# Antibody mutations against a FeoA-like domain

The target is the ferrous iron transporter FeoA-like domain-containing protein from Anaerocolumna.

Target sequence: MSLALAGIGETRVIVDFTGKDEIKRHLQDMGFVKGESVKLLSENESGLILLVKGVRVAINKGLASKIMVA

Starting antibody Fv, numbered sequentially along each chain: VH: QVQLVQSGGGVVQPRRSLRLSCAASGFTFSEYAMHWVRQAPGKGLEWVAVITFDESKKYYADSVKGRFTVSRDNSKNTLYLQMNSLRAEDTSVYYCARYQLYIDIDGYYTLYADTWGQGTLVTVSS VL: QPVLTQPPSASGSPGQRVTISCSGSSSNIGRYGVNWYQQLPGTAPKLLIYSNNQRASGVPDRFSGSKSGTSASLAISGLQSEDEAVYYCAALEGEGSNYTVFGGGTKLTVL

Here is the predicted structure of the unmutated complex.
Amino acid sequence: MSLALAGIGETRVIVDFTGKDEIKRHLQDMGFVKGESVKLLSENESGLILLVKGVRVAINKGLASKIMVA
Amino acid sequence: QVQLVQSGGGVVQPRRSLRLSCAASGFTFSEYAMHWVRQAPGKGLEWVAVITFDESKKYYADSVKGRFTVSRDNSKNTLYLQMNSLRAEDTSVYYCARYQLYIDIDGYYTLYADTWGQGTLVTVSS
Amino acid sequence: QPVLTQPPSASGSPGQRVTISCSGSSSNIGRYGVNWYQQLPGTAPKLLIYSNNQRASGVPDRFSGSKSGTSASLAISGLQSEDEAVYYCAALEGEGSNYTVFGGGTKLTVL
Repeated sequence: MSLALAGIGETRVIVDFTGKDEIKRHLQDMGFVKGESVKLLSENESGLILLVKGVRVAINKGLASKIMVA
Repeated sequence: QVQLVQSGGGVVQPRRSLRLSCAASGFTFSEYAMHWVRQAPGKGLEWVAVITFDESKKYYADSVKGRFTVSRDNSKNTLYLQMNSLRAEDTSVYYCARYQLYIDIDGYYTLYADTWGQGTLVTVSS
Repeated sequence: QPVLTQPPSASGSPGQRVTISCSGSSSNIGRYGVNWYQQLPGTAPKLLIYSNNQRASGVPDRFSGSKSGTSASLAISGLQSEDEAVYYCAALEGEGSNYTVFGGGTKLTVL
């Protein structure tokens, strides 16, 4: 499922990225890699607030929709 | 509510040391990078240091490298700045700030301070 | 000298629109998002704009930001007396960098 559809408080695992390879590389550099756990902490108009490797990251909602999780 | 409460400032002589503290509350401190920014009287903002959430990386402005050390105690929700070999030009209000990492639709990122402490004056004077 | 260049001052009358420029380079504004901070007299800075044009929570929509190439702009419409402050632009600097560079600040006077 898309990360953008995850519920607040849920922890999911990254399984794929459906966007451009250039953007995928940027995400991988930030720790958004297959097998990595992400927790959805909150959501606002600007995007999603995630916890990844213990780091709080705000991510654009449109970009989050291209991150596939299980 | 998110707060950063600072302490430890004061008047010190040149070549002496001072340790600033920044106590965090209302958020999960261990999830955030923290930084120090200073402002000399009547002047602009100058970035000083950053420490990652896990203390694995620390970065410093050239003006303070080798003299200042940033640290944190995640169990006490507290950020520190150890300032050694102080100089008159270090006289400033020192702010701690909580970093937020943001990734836009194109995967480009920005690191910005979304919360600031109240500031602590350090005066280095003979 | 600040790495990012801002005019040292700006002014406008109540109700008017004012813009504040911020000039950088390919290693900062050309590479990373631009942030804007407001510092009211005697207070800590406050985030206004992040990532070029995103308003921080609670910031009125009369504040807006934009970026073109290596330059950025903060616009304030419907100018009010409480907007009198110093405004700083900021961005990350350099490849793989984790440090912020600031502009020199623009002191806005509301006439």

All structures here were predicted, and the binding outcomes were computed from them rather than measured.

## Heavy Gln100Glu + Tyr109Phe + light Asn98Tyr

Against the parent sequence, the best design so far, this variant roughly tied on predicted affinity. In CDR-H3, Glu100 replaced hydrogen bonds to target Arg56 with a salt bridge, and Phe109 added target Phe32 to its Met30 contact. Light Tyr98 found no steady partner, and light Tyr50 lost its hydrogen bond to target Ser46. The parent was kept.

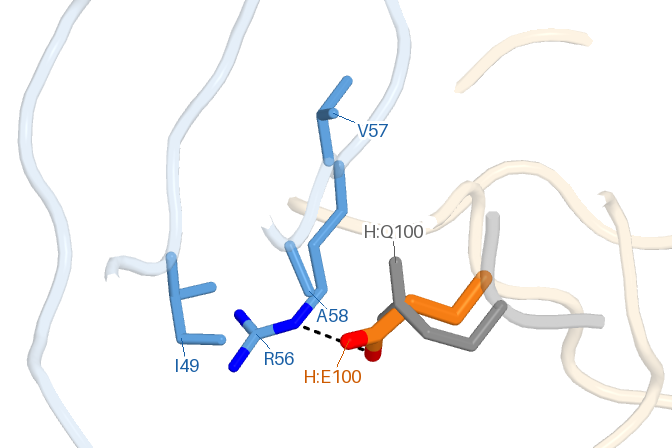
Heavy Gln100Glu near target Arg56 and Ala58, with the old side chain gray, the new orange and target residues blue. Throughout, dashed lines are the polar contacts of just the one model drawn; the text goes by what most predictions agree on, which may be fewer bonds.

## Heavy Tyr102Leu + Tyr109Phe

This pair was evaluated for binding, and the prediction was strongly unfavorable. Heavy Leu102 kept tyrosine's contact with target Ala58 but lost Asn60, while heavy Phe109 spread across target His26, Leu27, Met30 and Phe32. Since the preceding variant tolerated Phe109, losing the ring at 102 was the likelier cause.

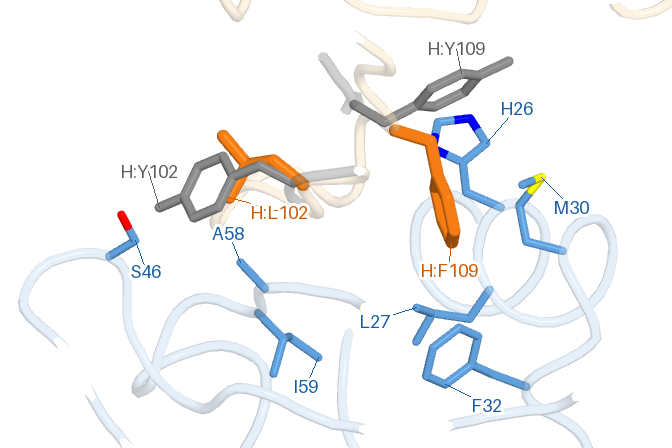
Heavy Tyr102Leu + Tyr109Phe near target Met30, Phe32 and Ala58.

## Heavy Tyr102Met + Tyr109Asn

Modeling suggested that these mutations greatly loosened binding. The complex could not be placed reliably, so new contacts were unknown. Both removed CDR-H3 rings, one from target Ala58 and Asn60, the other from Met30.

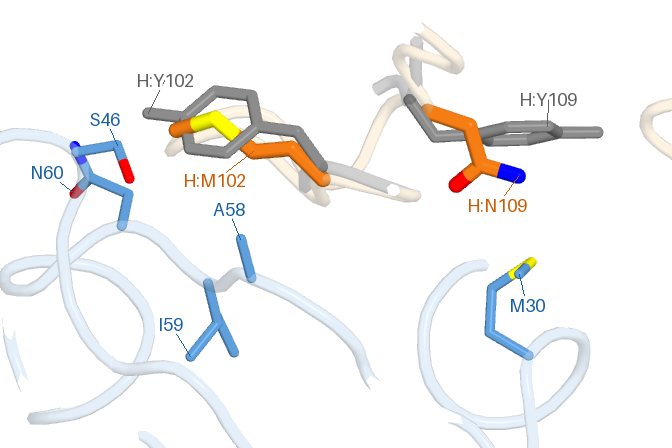
Heavy Tyr102Met + Tyr109Asn with target Met30, Ala58 and Asn60.

## Heavy Ser30Gly + Tyr32Asn + Ile105Trp + light Gln54Arg

When this variant was modeled, the complex was destabilized. In CDR-H1, the short Asn32 lost tyrosine's hydrogen bond and packing with target Arg56. Heavy Trp105, though larger, only grazed target Asn60, where isoleucine had packed. Heavy Gly30 and light Arg54 made marginal contacts.

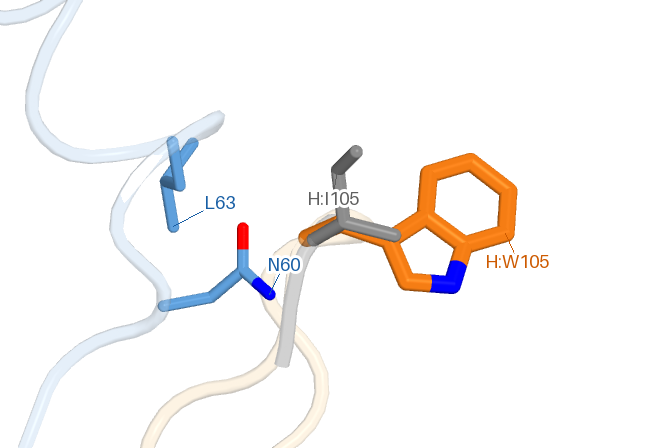
Heavy Ile105Trp near target Asn60 and Leu63.

## Heavy Phe53Lys + Tyr102Phe + Ile105Tyr + Tyr108Asp

Against the parent sequence, this variant lost heavily on predicted affinity and had no dependable pose. Charges replaced two rings: heavy Phe53 had covered target Gly54 and Val55, and heavy Tyr108 had packed against target His26 and hydrogen-bonded to Glu22. Their effects could not be separated from the changes at 102 and 105.

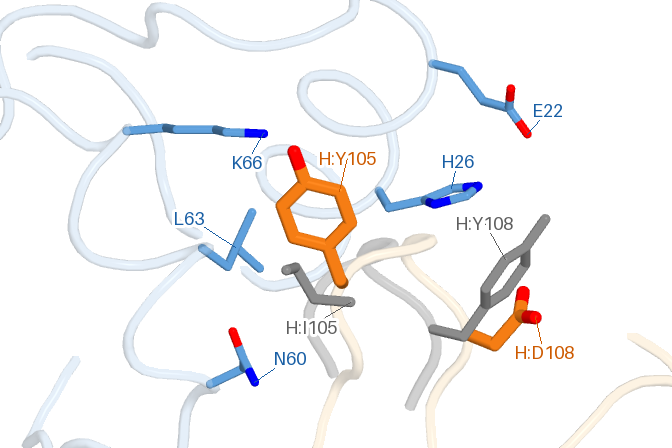
Heavy Ile105Tyr + Tyr108Asp, laid onto the parent's pose, near target Glu22, His26 and Asn60.

## Heavy Tyr102Leu + Tyr109Phe + light Glu95Gly

The binding prediction for this combination was strongly unfavorable. Heavy Leu102 again lost target Asn60, this time gaining Ile59, and heavy Phe109 contacted target Met30 and Phe32. Light Gly95 had no steady contact and did not rescue the pair.

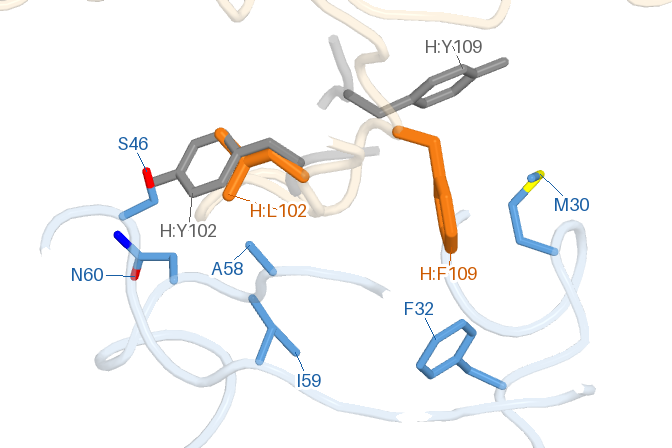
Heavy Tyr102Leu + Tyr109Phe near target Met30, Ala58 and Ile59.

## Heavy Tyr32Asp + Asp104Thr + Asp106Met

Modeling suggested much looser binding, with no trustworthy pose. Aspartate at heavy 32 offered a charge complementary to target Arg56, but gave up tyrosine's reach and flat face. The two original CDR-H3 aspartates had only brushed the target, though they may have shaped the loop.

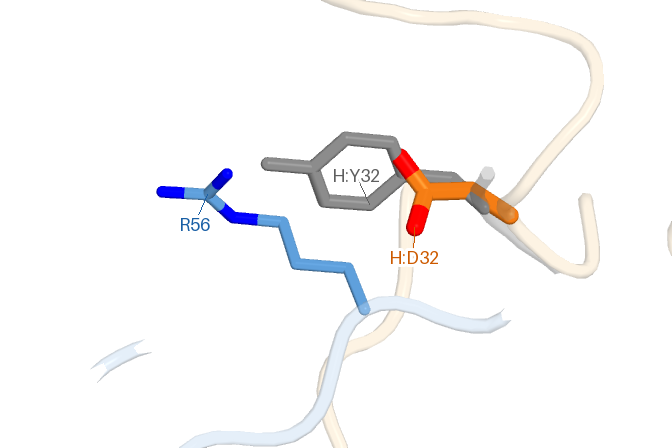
Heavy Tyr32Asp, laid onto the parent's pose, beside target Arg56.

## Heavy Glu31Gln + Asp106Val

When these mutations were modeled, the complex was destabilized. Contacts changed little and did not explain the result: heavy 31 still skirted target Leu41 and Arg56, and heavy 106 target Ile23 and His26. Removing negative charge near Arg56 may have contributed.

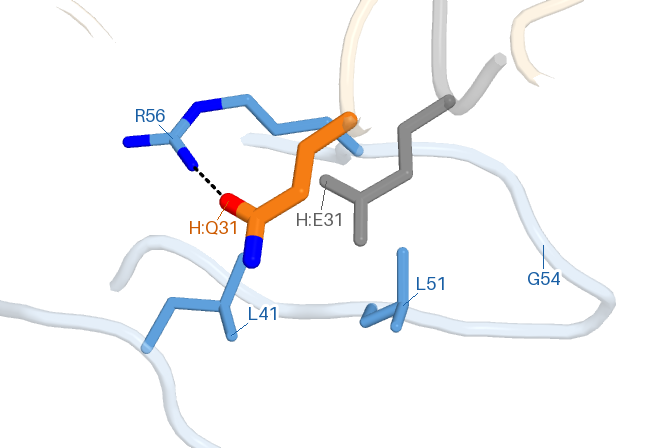
Heavy Glu31Gln near target Leu41 and Arg56.

## Heavy Leu101Phe + Asp104Val + Ile105Val

This variant fell far behind the parent sequence on predicted affinity, and its placement was uncertain. Heavy Leu101 had packed against target Met30 and Val57 while hydrogen-bonding, backbone to backbone, with Ala58. A ring might have crowded this pairing, although the valines could also have been responsible.

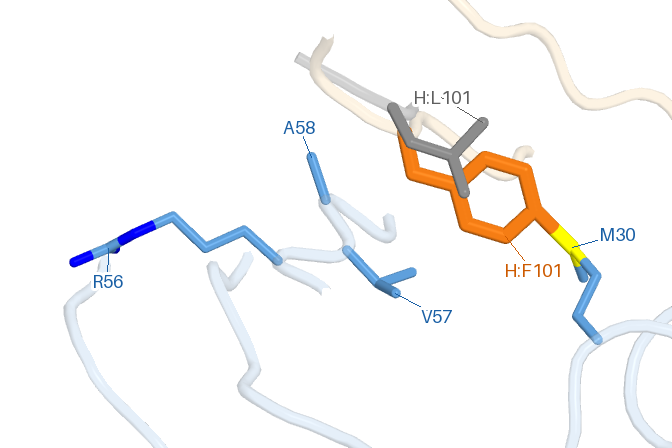
Heavy Leu101Phe with target Met30, Val57 and Ala58.

## Heavy Phe53Trp + light Arg31Phe

Evaluated for binding, this pair drew an unfavorable prediction. In CDR-H2, Trp53 kept target Val55 but lost Gly54, suggesting that the larger ring fitted this turn less well. Neither residue at light 31 made steady contact.

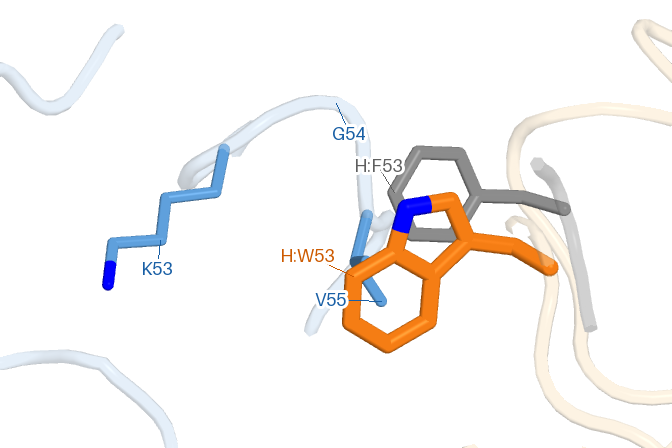
Heavy Phe53Trp near target Gly54 and Val55.

## Heavy Gln100Glu + Tyr109Phe + light Ser97Phe

Modeling suggested that this combination tightened binding, and it became the parent sequence. Heavy Glu100 again formed a salt bridge with target Arg56, and heavy Phe109 contacted target Met30 and Phe32. In CDR-L3, Phe97 reached target Met30, where serine had lacked a partner, and light Arg31 joined it. The same heavy mutations had only tied alongside light Asn98Tyr, so the extra nonpolar cover on Met30 plausibly made the difference.

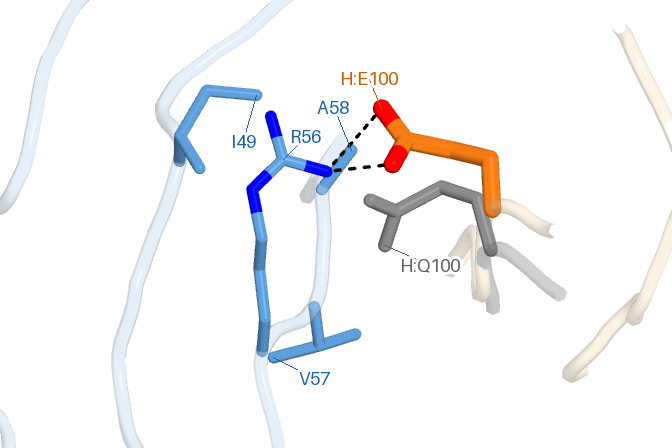
Heavy Gln100Glu near target Arg56 and Ala58.

## Heavy Tyr99Phe + light Leu92Gly + Glu95Gly + Asn98Tyr

When this variant was modeled, the complex was stabilized, and all its mutations were carried forward. Light Tyr98, unlike asparagine, packed against target Val55 and hydrogen-bonded to the Lys53 backbone. Light Gly95 grazed target Asp29 and Met30, while heavy Phe99 and light Gly92 had no steady contact. Tyr98 had found no partner in the first variant, so Phe97 or the glycines may have helped position it.

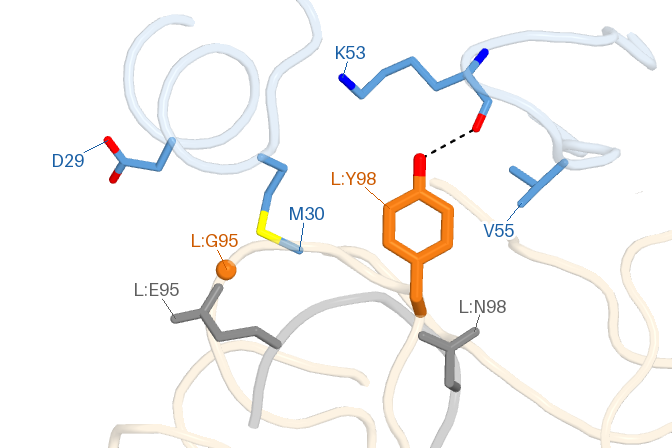
Light Asn98Tyr + Glu95Gly near target Asp29, Met30, Lys53 and Val55.

## Heavy Phe53Val + Asp104His

Against the new parent sequence, this variant lost on predicted affinity. Heavy Val53 preserved packing with target Leu51 and Gly54 and a backbone hydrogen bond to Gly54, but no longer reached Val55. Heavy His104 remained peripheral. Valine was perhaps too short to span the patch.

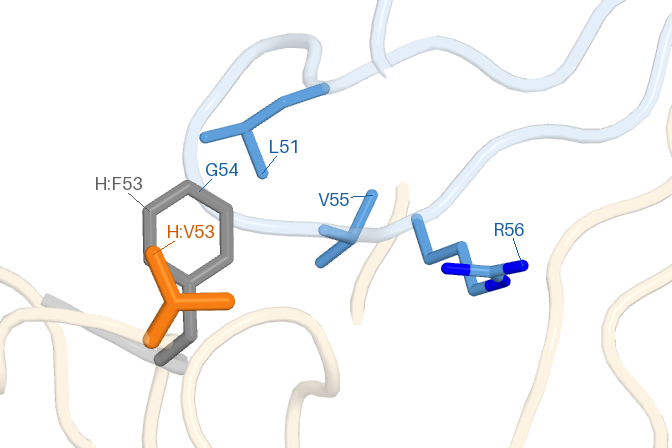
Heavy Phe53Val near target Leu51, Gly54 and Val55.

## Heavy Tyr32Phe + Tyr102Phe + Phe109Gln

The binding prediction for these mutations was unfavorable. Without a hydroxyl, heavy Phe32 still lay against target Arg56 but could not hydrogen-bond to it. Heavy Phe102 kept target Ala58, while the polar heavy Gln109 kept target Met30 and lost Leu27. Either lost interaction could have mattered.

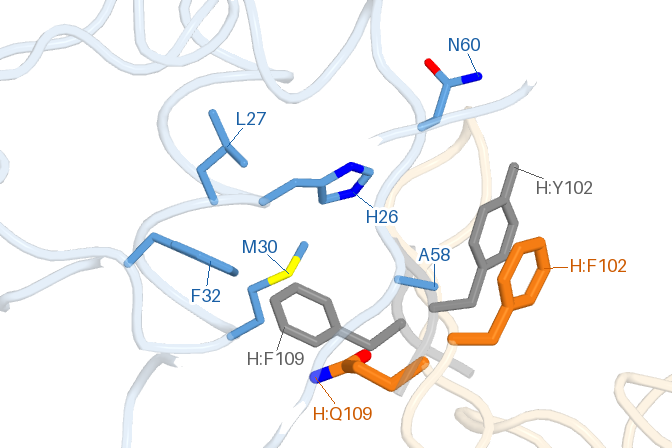
Heavy Phe109Gln + Tyr102Phe near target Leu27, Met30 and Ala58.

## Heavy Leu101Phe + Ile103Phe

Modeling suggested that these rings greatly loosened binding despite wider contact. Heavy Phe103 added target Leu27, Met30 and Leu63 to isoleucine's partners, Phe32, Val57 and Ile59. Heavy Phe101 also spread farther but lost a backbone hydrogen bond to target Arg56. The bulk may have disturbed the pairing between CDR-H3 and the target strand.

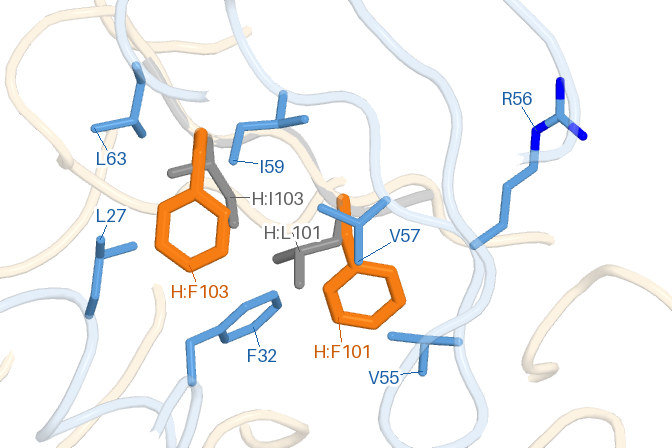
Heavy Ile103Phe + Leu101Phe near target Phe32, Arg56, Val57 and Ile59.

## Heavy Glu31Ile + Ile103Leu

When this pair was modeled, the complex was destabilized. Heavy Ile31 gave up the salt bridge that glutamate by then made with target Arg56, along with packing against Leu41 and Leu51. Heavy Leu103 exchanged target Val57 for Leu27 and Leu63, and heavy Leu101 lost its backbone bond to Arg56. Both charge and shape may have contributed.

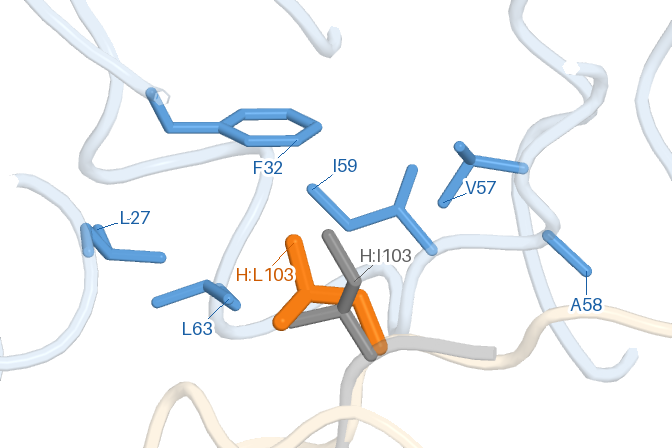
Heavy Ile103Leu near target Leu27, Val57 and Leu63.

## Heavy Leu101Gly + light Thr100Asn

This variant beat the parent sequence on predicted affinity and replaced it. Heavy Gly101 kept the backbone hydrogen bonds to target Arg56 and Ala58. Heavy Phe109 took over leucine's contact with target Val57, leaving Leu27, and heavy Ile103 reached target Met30. Removing the side chain may have let its neighbors settle, though light Asn100, without steady contact, could have acted indirectly.

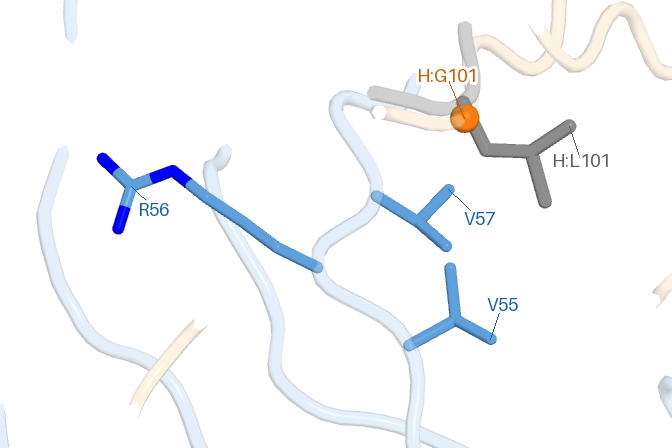
Heavy Leu101Gly beside target Val55, Arg56 and Val57.

## Heavy Phe53Thr + Gly101Tyr + light Tyr98Gly

Evaluated for binding, this variant drew a strongly unfavorable prediction. Heavy Thr53 added a hydrogen bond to target Gly54 but lost Leu51 and Val55. Heavy Tyr101 packed against target Val55 and Val57, apparently displacing heavy Phe109, and lost the backbone bond to Arg56. Light Gly98 gave up target Lys53 and Val55.

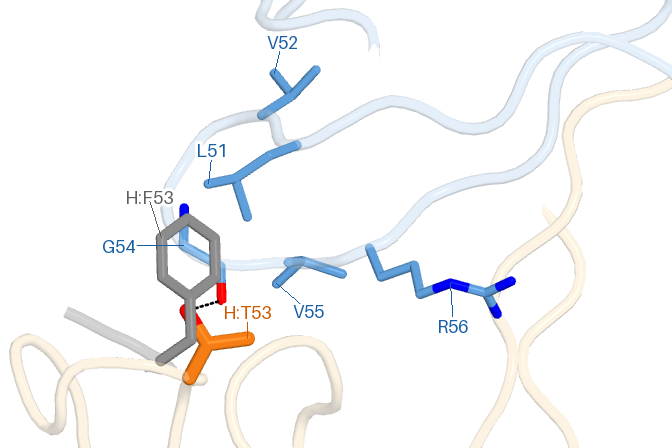
Heavy Phe53Thr near target Leu51, Gly54 and Val55.

## The resulting design

The best design was the heavy Leu101Gly + light Thr100Asn variant, which also carried heavy Tyr99Phe + Gln100Glu + Tyr109Phe and light Leu92Gly + Glu95Gly + Ser97Phe + Asn98Tyr. Its interface was modeled confidently, and its predicted binding far exceeded that of the start.

Final sequence: VH: QVQLVQSGGGVVQPRRSLRLSCAASGFTFSEYAMHWVRQAPGKGLEWVAVITFDESKKYYADSVKGRFTVSRDNSKNTLYLQMNSLRAEDTSVYYCARFEGYIDIDGYFTLYADTWGQGTLVTVSS VL: QPVLTQPPSASGSPGQRVTISCSGSSSNIGRYGVNWYQQLPGTAPKLLIYSNNQRASGVPDRFSGSKSGTSASLAISGLQSEDEAVYYCAAGEGGGFYYNVFGGGTKLTVL

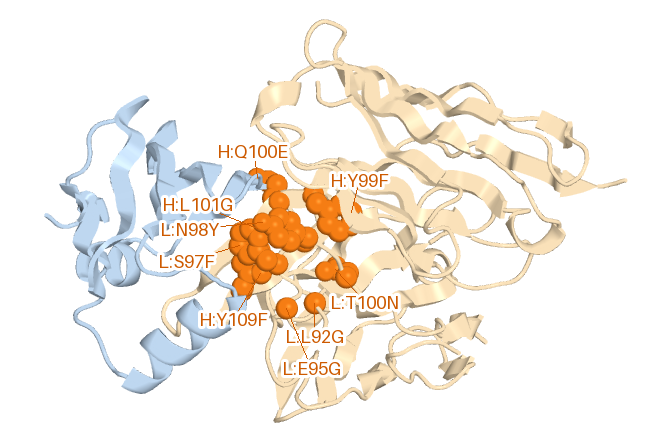
The final complex, with the target pale blue, the antibody pale orange and mutated side chains as orange spheres.

## What the target wants from a binder

The predictions favored backbone pairing with the target strand at Arg56, Ala58 and the following Asn60, through glycine at heavy 101 and isoleucine at heavy 103. They favored surrounding target Arg56 with glutamates at heavy 31 and 100 and tyrosine at heavy 32.

Nonpolar side chains carried much of the rest. Heavy Ile103, heavy Phe109 and light Phe97 covered target Met30 and Val57, while heavy Phe53 and light Tyr98 covered the stretch from target Lys53 to Val55. The best design also retained heavy Tyr102 on target Ala58, heavy Ile105 by target Leu63 and heavy Tyr108 on target His26.

The models disfavored variants with a ring at heavy 101, a nonaromatic residue at heavy 102 or 109, or a replacement for heavy Glu31, Tyr32, Phe53 or Ile103. Because mutations always came in groups, these preferences are inferences, but added bulk beside the paired strand consistently accompanied weaker predicted binding.